The target, the recombinase RecJ from Micrococcales (possibly a single domain of it), had the sequence: MYAIIIEAPDAPGLAERLRSLPALTEGAVLESPSSGRLSAVLAEPGPAIDVALEALRTPGVSVGVGISSGGPDDAGYASAYARAAVQRCTPAPSAGRAAFRNVFVEAADPALADAATGLARLLARLVGMRTEAEWRVVDLLVPGVRGQHRAVGEALGISPQAVSKALIRTGWHEQSEGRSGLVEIMRRLNNS

The starting design, a minibinder of 63 residues, had the sequence: MRVTNNMSEEQLLDAILEEFESLGYKLSRRKGRKMVKKGLANGVTPIEIFVAARIRAWQLKKQ

Here is the predicted structure of the unmutated complex.
Amino acid sequence: MYAIIIEAPDAPGLAERLRSLPALTEGAVLESPSSGRLSAVLAEPGPAIDVALEALRTPGVSVGVGISSGGPDDAGYASAYARAAVQRCTPAPSAGRAAFRNVFVEAADPALADAATGLARLLARLVGMRTEAEWRVVDLLVPGVRGQHRAVGEALGISPQAVSKALIRTGWHEQSEGRSGLVEIMRRLNNS
Amino acid sequence: MRVTNNMSEEQLLDAILEEFESLGYKLSRRKGRKMVKKGLANGVTPIEIFVAARIRAWQLKKQ
């Protein structure tokens, strides 16, 4: 199981945004145990990453991910790992800057957890550096759909070429492939 | 051995010392006991104390 703890300056506003995600609309519960903190427990690594990255679009947010399975008290272990992970974070002071330490992954295998953390930070950097204009393009894209640039361009009033350039600038394909790699690492952490 | 929240203080201490040793970092029993007593006094659960200790041991190994 995958526990996520989020610390945010505006936790209520962030919670409202996160609750619209497919990862949280399909029965997973987003809890607010305190005014600056959100938590969730998820069964799958992909949904967990999607919640984490959506939260990390916002400056000042820290995310801890805890992974545990294969025994009694797995919820307690996953939560303990997530809490330890978020406590290691240094929140980014402003947009796009800095603290390569706004996300940590913790689990029983510490070397593999460090690898997951490194990849999670690279993904967090991509989503944290995007402009509003770039987000308008990226938010319309569907992973695995071919030929969508024309339709996205028409929806935004820009050329398909401008859509393609936005994908290159934002690293959208790299994010998609990096997410698949992080899913695999997190699945292995859950099986260890 | 997997730590549970119903472990005694001594069982928790033994688990923490074994974890440090398995990672190649020496932790004295006296220092380990201080860590456990401080955590318990602050209302931290045995599982949380163990998790924090093993993360600390890994960080020290990497230095």

The site centred on a helical stretch of the target bearing Y77, A80, Y81, R83, A84 and R88. On one side lay a glycine-rich loop and the acidic D73 and D74, and on the other lay E106, A108, P110, A111 and D114. The binder covered this surface with its third helix and its N-terminal loop. All structures and effects on binding described here were predicted by computation, and none was measured. Each candidate was made from, and compared with, the best design up to that point, called the reference.

The first candidate carried V3->W in the binder's N-terminal loop, where the valine made a backbone hydrogen bond to target Y77. It ranked worse. The binder could not be placed reliably on the target, so poor accommodation of the large indole ring is only a possible explanation.

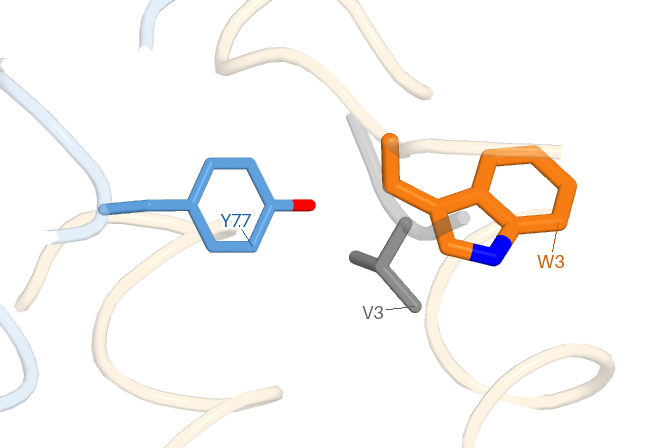
The edit V3->W beside target Y77, with the old side chain in gray, the new one in orange and the target's residues in blue. Here and below, any dashes link polar atoms that lie close in one sampled model; the text follows the consensus of the predictions, so the two can differ.

In the third helix, F50->L replaced a ring that only grazed target Y77. The edit was predicted to be tolerated, though it was not kept. Leucine made the same marginal contact, suggesting that the aromatic ring contributed little.

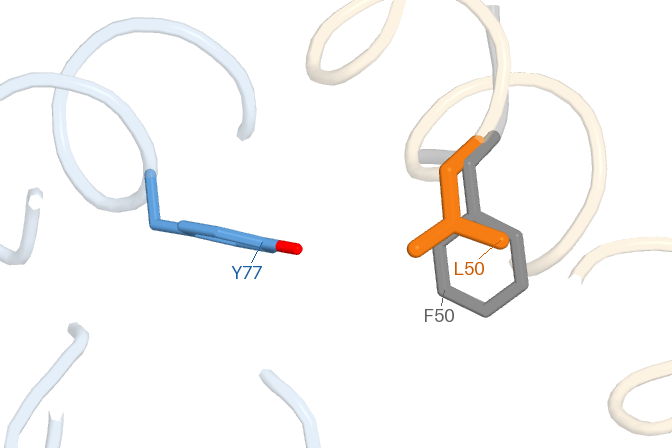
The edit F50->L, shown with target Y77.

The double edit E48->Y/V51->Y altered the same helix. Binder E48 had formed a salt bridge with target R83, and V51 had rested against target Y77, A80 and Y81. This candidate ranked far worse, and no dependable arrangement of the complex emerged. Loss of the charge pair, crowding at position 51, or both could have been responsible.

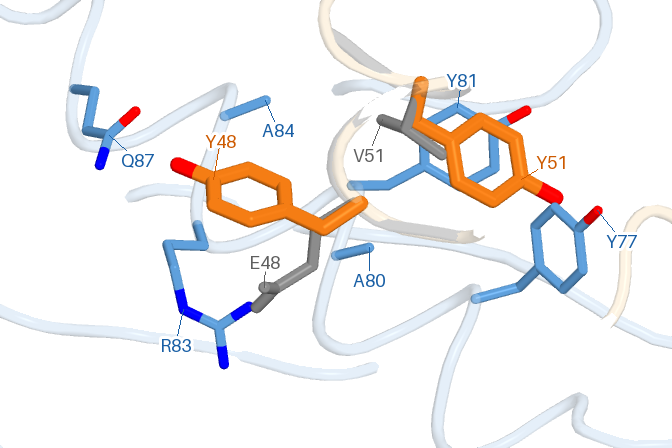
E48->Y/V51->Y laid onto the reference pose, with target Y77, A80, Y81, R83, A84 and Q87.

Further along the helix, I55->V removed a methylene group from a side chain that lay against target E106. The modelled interface improved greatly, and the candidate became the reference. Valine kept the E106 contact and also met target Y81 and A84, while binder E48 gained packing against target R83. The shorter side chain probably let the two helices settle together more closely.

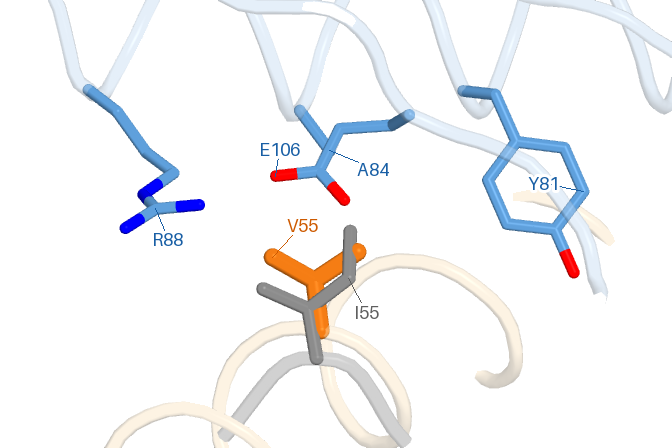
The edit I55->V among target Y81, A84, R88 and E106.

M7->T changed a binder loop residue that had no persistent contact with the target. The ranking was essentially unchanged, and methionine was retained. Threonine likewise stayed clear of the target, as expected of a position outside the interface.

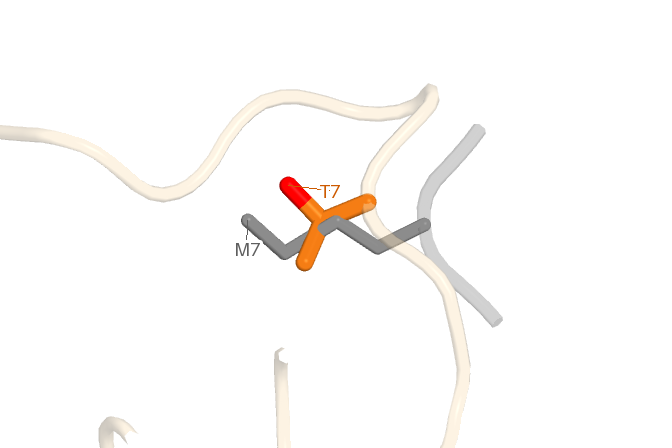
The edit M7->T, with no target residue near enough to be drawn.

Binder R54, in the third helix, lay against target A108 and hydrogen-bonded to its backbone. With R54->V, the modelled interface deteriorated sharply. Valine made no lasting contact, presumably because it lacks both the reach of arginine and its side-chain hydrogen-bond donors.

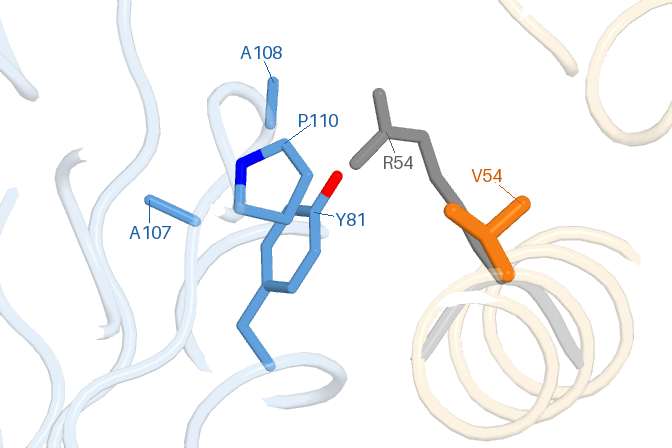
The edit R54->V, with target Y81, A107, A108 and P110.

V3->M placed a longer, flexible side chain on the loop residue whose backbone bonded to target Y77. The edit was predicted to be damaging. Yet the hydrogen bond survived, and binder R2 gained one to the backbone of target S69, so the contacts do not explain the result.

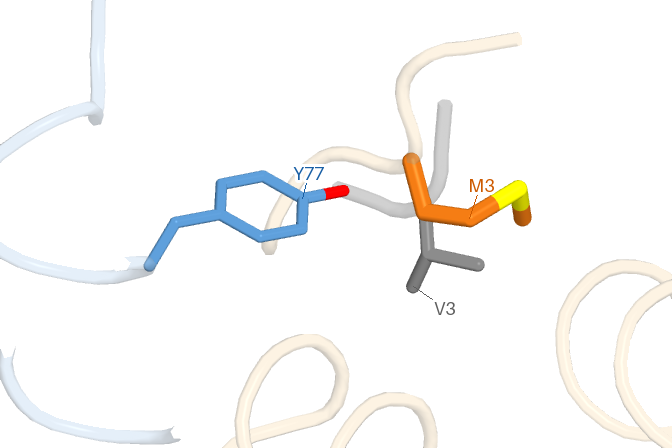
The edit V3->M next to target Y77.

V44->D introduced a charge in the loop preceding the third helix, where valine had made no regular contact with the target. The candidate ranked better and became the reference, now carrying V44->D/I55->V. The aspartate formed a salt bridge with target R83, already the partner of binder E48. An arginine can engage more than one carboxylate, and this fuller pairing probably accounted for the gain.

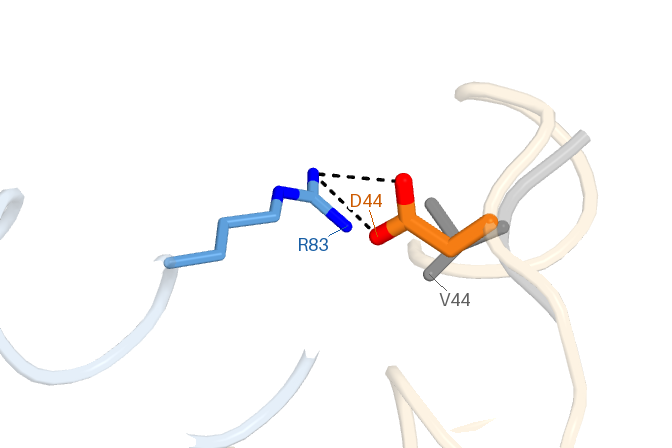
The edit V44->D and target R83.

Near the start of the third helix, I47->R replaced a residue in contact with target D73 and Y77. It ranked far worse. Arginine touched the same residues and even formed a salt bridge with D73, so no lost contact accounts for the decline. A compact hydrophobic group may suit the surface beside Y77 better than a flexible charged one, which must shed water to fit there.

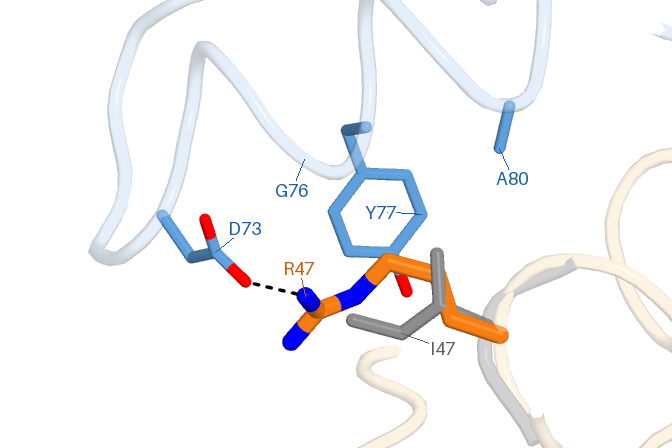
The edit I47->R, with target D73, G76, Y77 and A80.

E19->Y/Y25->V changed a residue in the binder's first helix and another in the following loop, neither in steady contact with the target. The pair was predicted to be advantageous, and both edits were carried forward. Y19 only brushed target P110, and V25 remained out of contact. Elsewhere, binder F50 settled against target Y77, while binder R54 gained a hydrogen bond to target Y81 and lost its packing against A108, though not its bond to that backbone. The benefit may have come indirectly, through an adjustment of the third helix, and cannot be assigned to either edit alone.

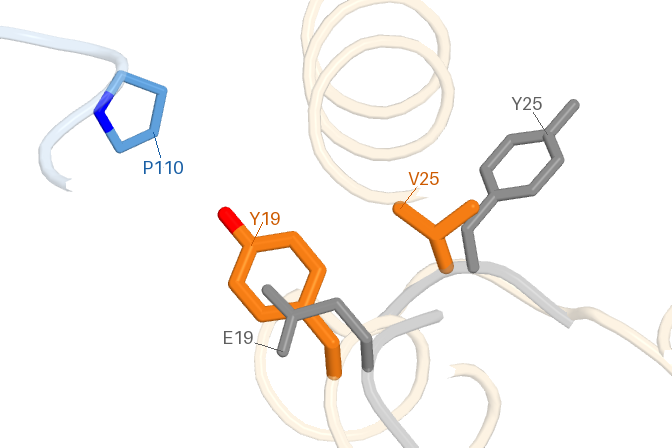
The edits E19->Y/Y25->V, shown with target P110.

V51->W enlarged the third-helix residue seated among target Y77, A80 and Y81. The modelled interface deteriorated severely, leaving the binder's position uncertain. An alanine flanked by tyrosines probably offers a shallow hollow with room for valine but not for an aromatic ring. That reading also fits the earlier candidate containing V51->Y.

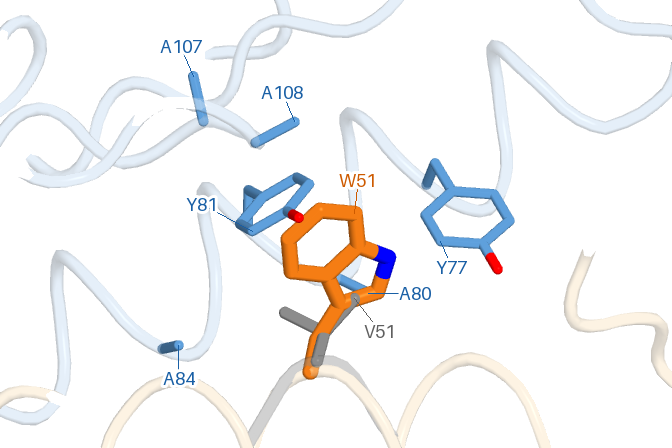
V51->W superimposed on the reference pose, with target Y77, A80, Y81, A84, A107 and A108.

E48->K/R54->L reversed one charge on the third helix and removed another. Binder E48 had paired with target R83, and binder R54 had hydrogen-bonded to target Y81 and the A108 backbone. The candidate ranked far worse and gave no trustworthy docking geometry. Lysine would be expected to repel R83, and the leucine side chain cannot form hydrogen bonds, but the share of each edit was not resolved.

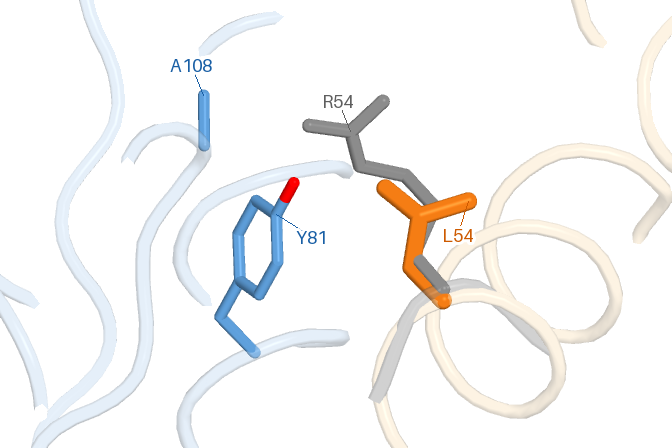
The R54->L edit of the pair, laid onto the reference pose with target Y81 and A108.

R2->K/Q59->R altered opposite ends of the interface. In the binder's N-terminal loop, R2 had hydrogen-bonded to target S68, formed a salt bridge with D74 and leaned on Y77. Late in the third helix, Q59 had touched target R88. Together the edits were predicted to be tolerated, and the reference stayed as it was. K2 kept only the salt bridge, R59 remained against R88 despite their like charges, and binder I47 lost contact with target D73. The preserved charge pair may have been enough to hold the N-terminus in place.

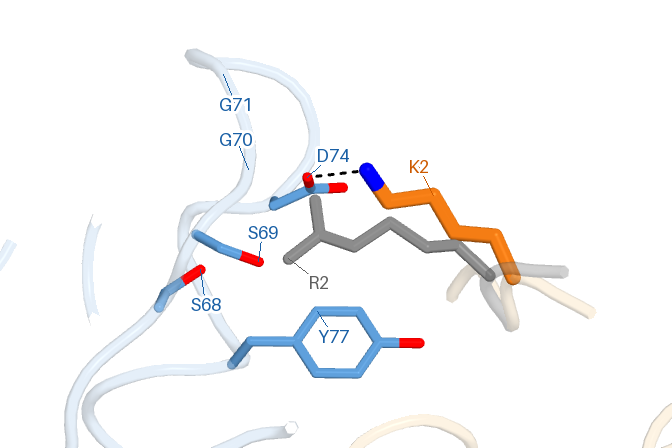
The R2->K edit of the pair, with target S68, S69, G70, G71, D74 and Y77.

Binder W58, in the third helix, covered target P110 and A111 and hydrogen-bonded to D114. The edit W58->R was predicted to be highly damaging. Arginine still touched P110, but exchanged the other contacts for a salt bridge with target E106 and a hydrogen bond to the A107 backbone. Along the binder helix, V55 picked up contact with target Y81 and A84, F50 left target Y77, and R54 lost its bond to target A108. The new interactions apparently could not replace an indole, which combines a broad nonpolar face with a hydrogen-bond donor.

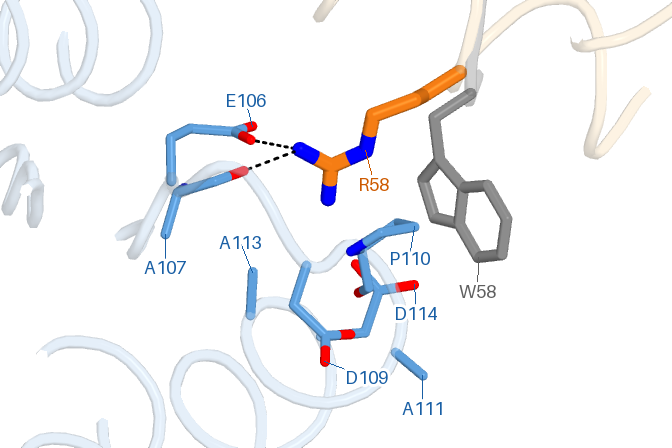
The edit W58->R, with target residues including E106, A107, P110, A111 and D114.

V3->W was then made in the current reference, where the loop valine still bonded through its backbone to target Y77. In this setting it ranked far worse. Tryptophan preserved the hydrogen bond, but binder F50 no longer lay against Y77. Taken with the methionine result, this suggests that larger side chains at position 3 disturb the local fit even when the backbone bond persists.

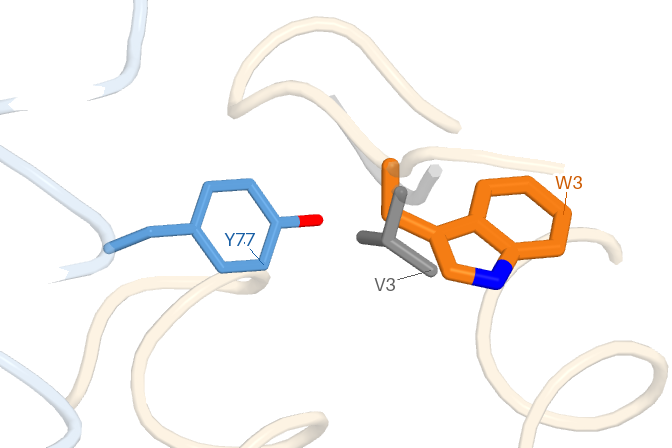
The edit V3->W in the later reference, beside target Y77.

R2->F put an aromatic ring in place of the loop arginine that engaged target S68, D74 and Y77. A large deterioration of the modelled interface followed. Phenylalanine spread over target G70, G71, P72 and Y77, but the hydrogen bond and salt bridge were gone, as was the contact of binder F50 with Y77. Since the candidate with lysine here had held its rank, the lost charge pair with D74 is the likeliest cause.

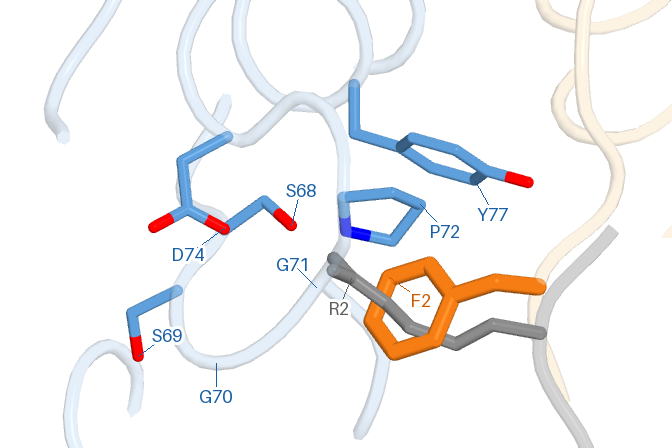
The edit R2->F, with target S68 to P72, D74 and Y77.

F50->M replaced the third-helix ring that, in this reference, rested on target Y77. The candidate ranked about the same and was not adopted. Methionine had no consistent target contact, while binder R2 gained one with target G71. As with leucine earlier, the result suggests that the ring at position 50 was dispensable.

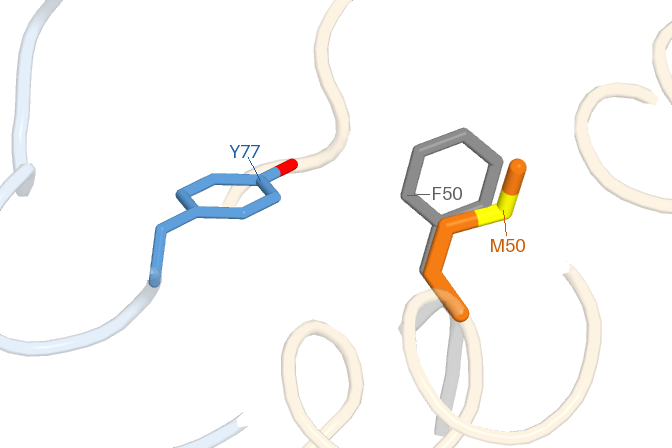
The edit F50->M, shown with target Y77.

The best design overall carried E19->Y/Y25->V/V44->D/I55->V. It ranked far better than the starting design, and its interface was predicted with confidence.

Its sequence was: MRVTNNMSEEQLLDAILEYFESLGVKLSRRKGRKMVKKGLANGDTPIEIFVAARVRAWQLKKQ

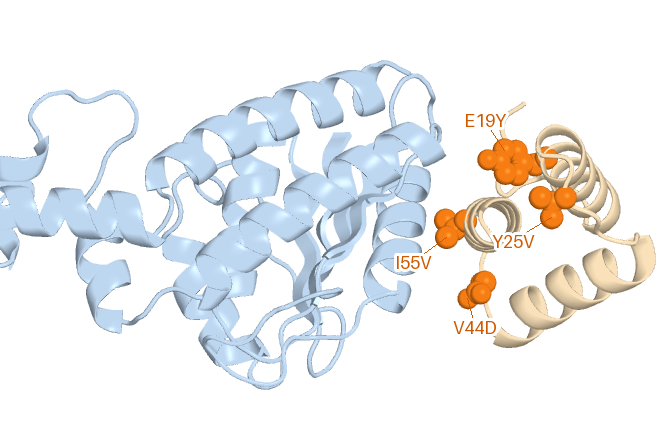
The whole final complex, with the target in pale blue, the binder in pale orange and the side chains that differ from the start as orange spheres.

Against this target, the predictions favor a helix that presents compact, branched hydrophobic side chains: I47 against target D73 and Y77, V51 among target Y77, A80 and Y81, and valine in preference to isoleucine at position 55, beside target E106. Around this core they favor matched polar groups, with acidic residues at binder positions 44 and 48 facing target R83, and basic residues at position 2 facing target D74. Binder R54 supplied a long hydrogen-bond donor for target Y81 and the A108 backbone, and W58 an indole for target P110, A111 and D114. Binder K62 also paired with D114, but was never varied. Y19 and V25 were favored as a pair, whereas positions 7 and 50, and position 59 within a double edit, accepted the changes tried.

The changes to avoid, according to the predictions, are larger side chains at binder positions 3 and 51, arginine at 47 or 58, and nonpolar replacements for the arginines at 2 and 54. A new salt bridge was predicted to be advantageous when it came from a previously unengaged position at the rim, and damaging when it came at the expense of a well-seated hydrophobic residue.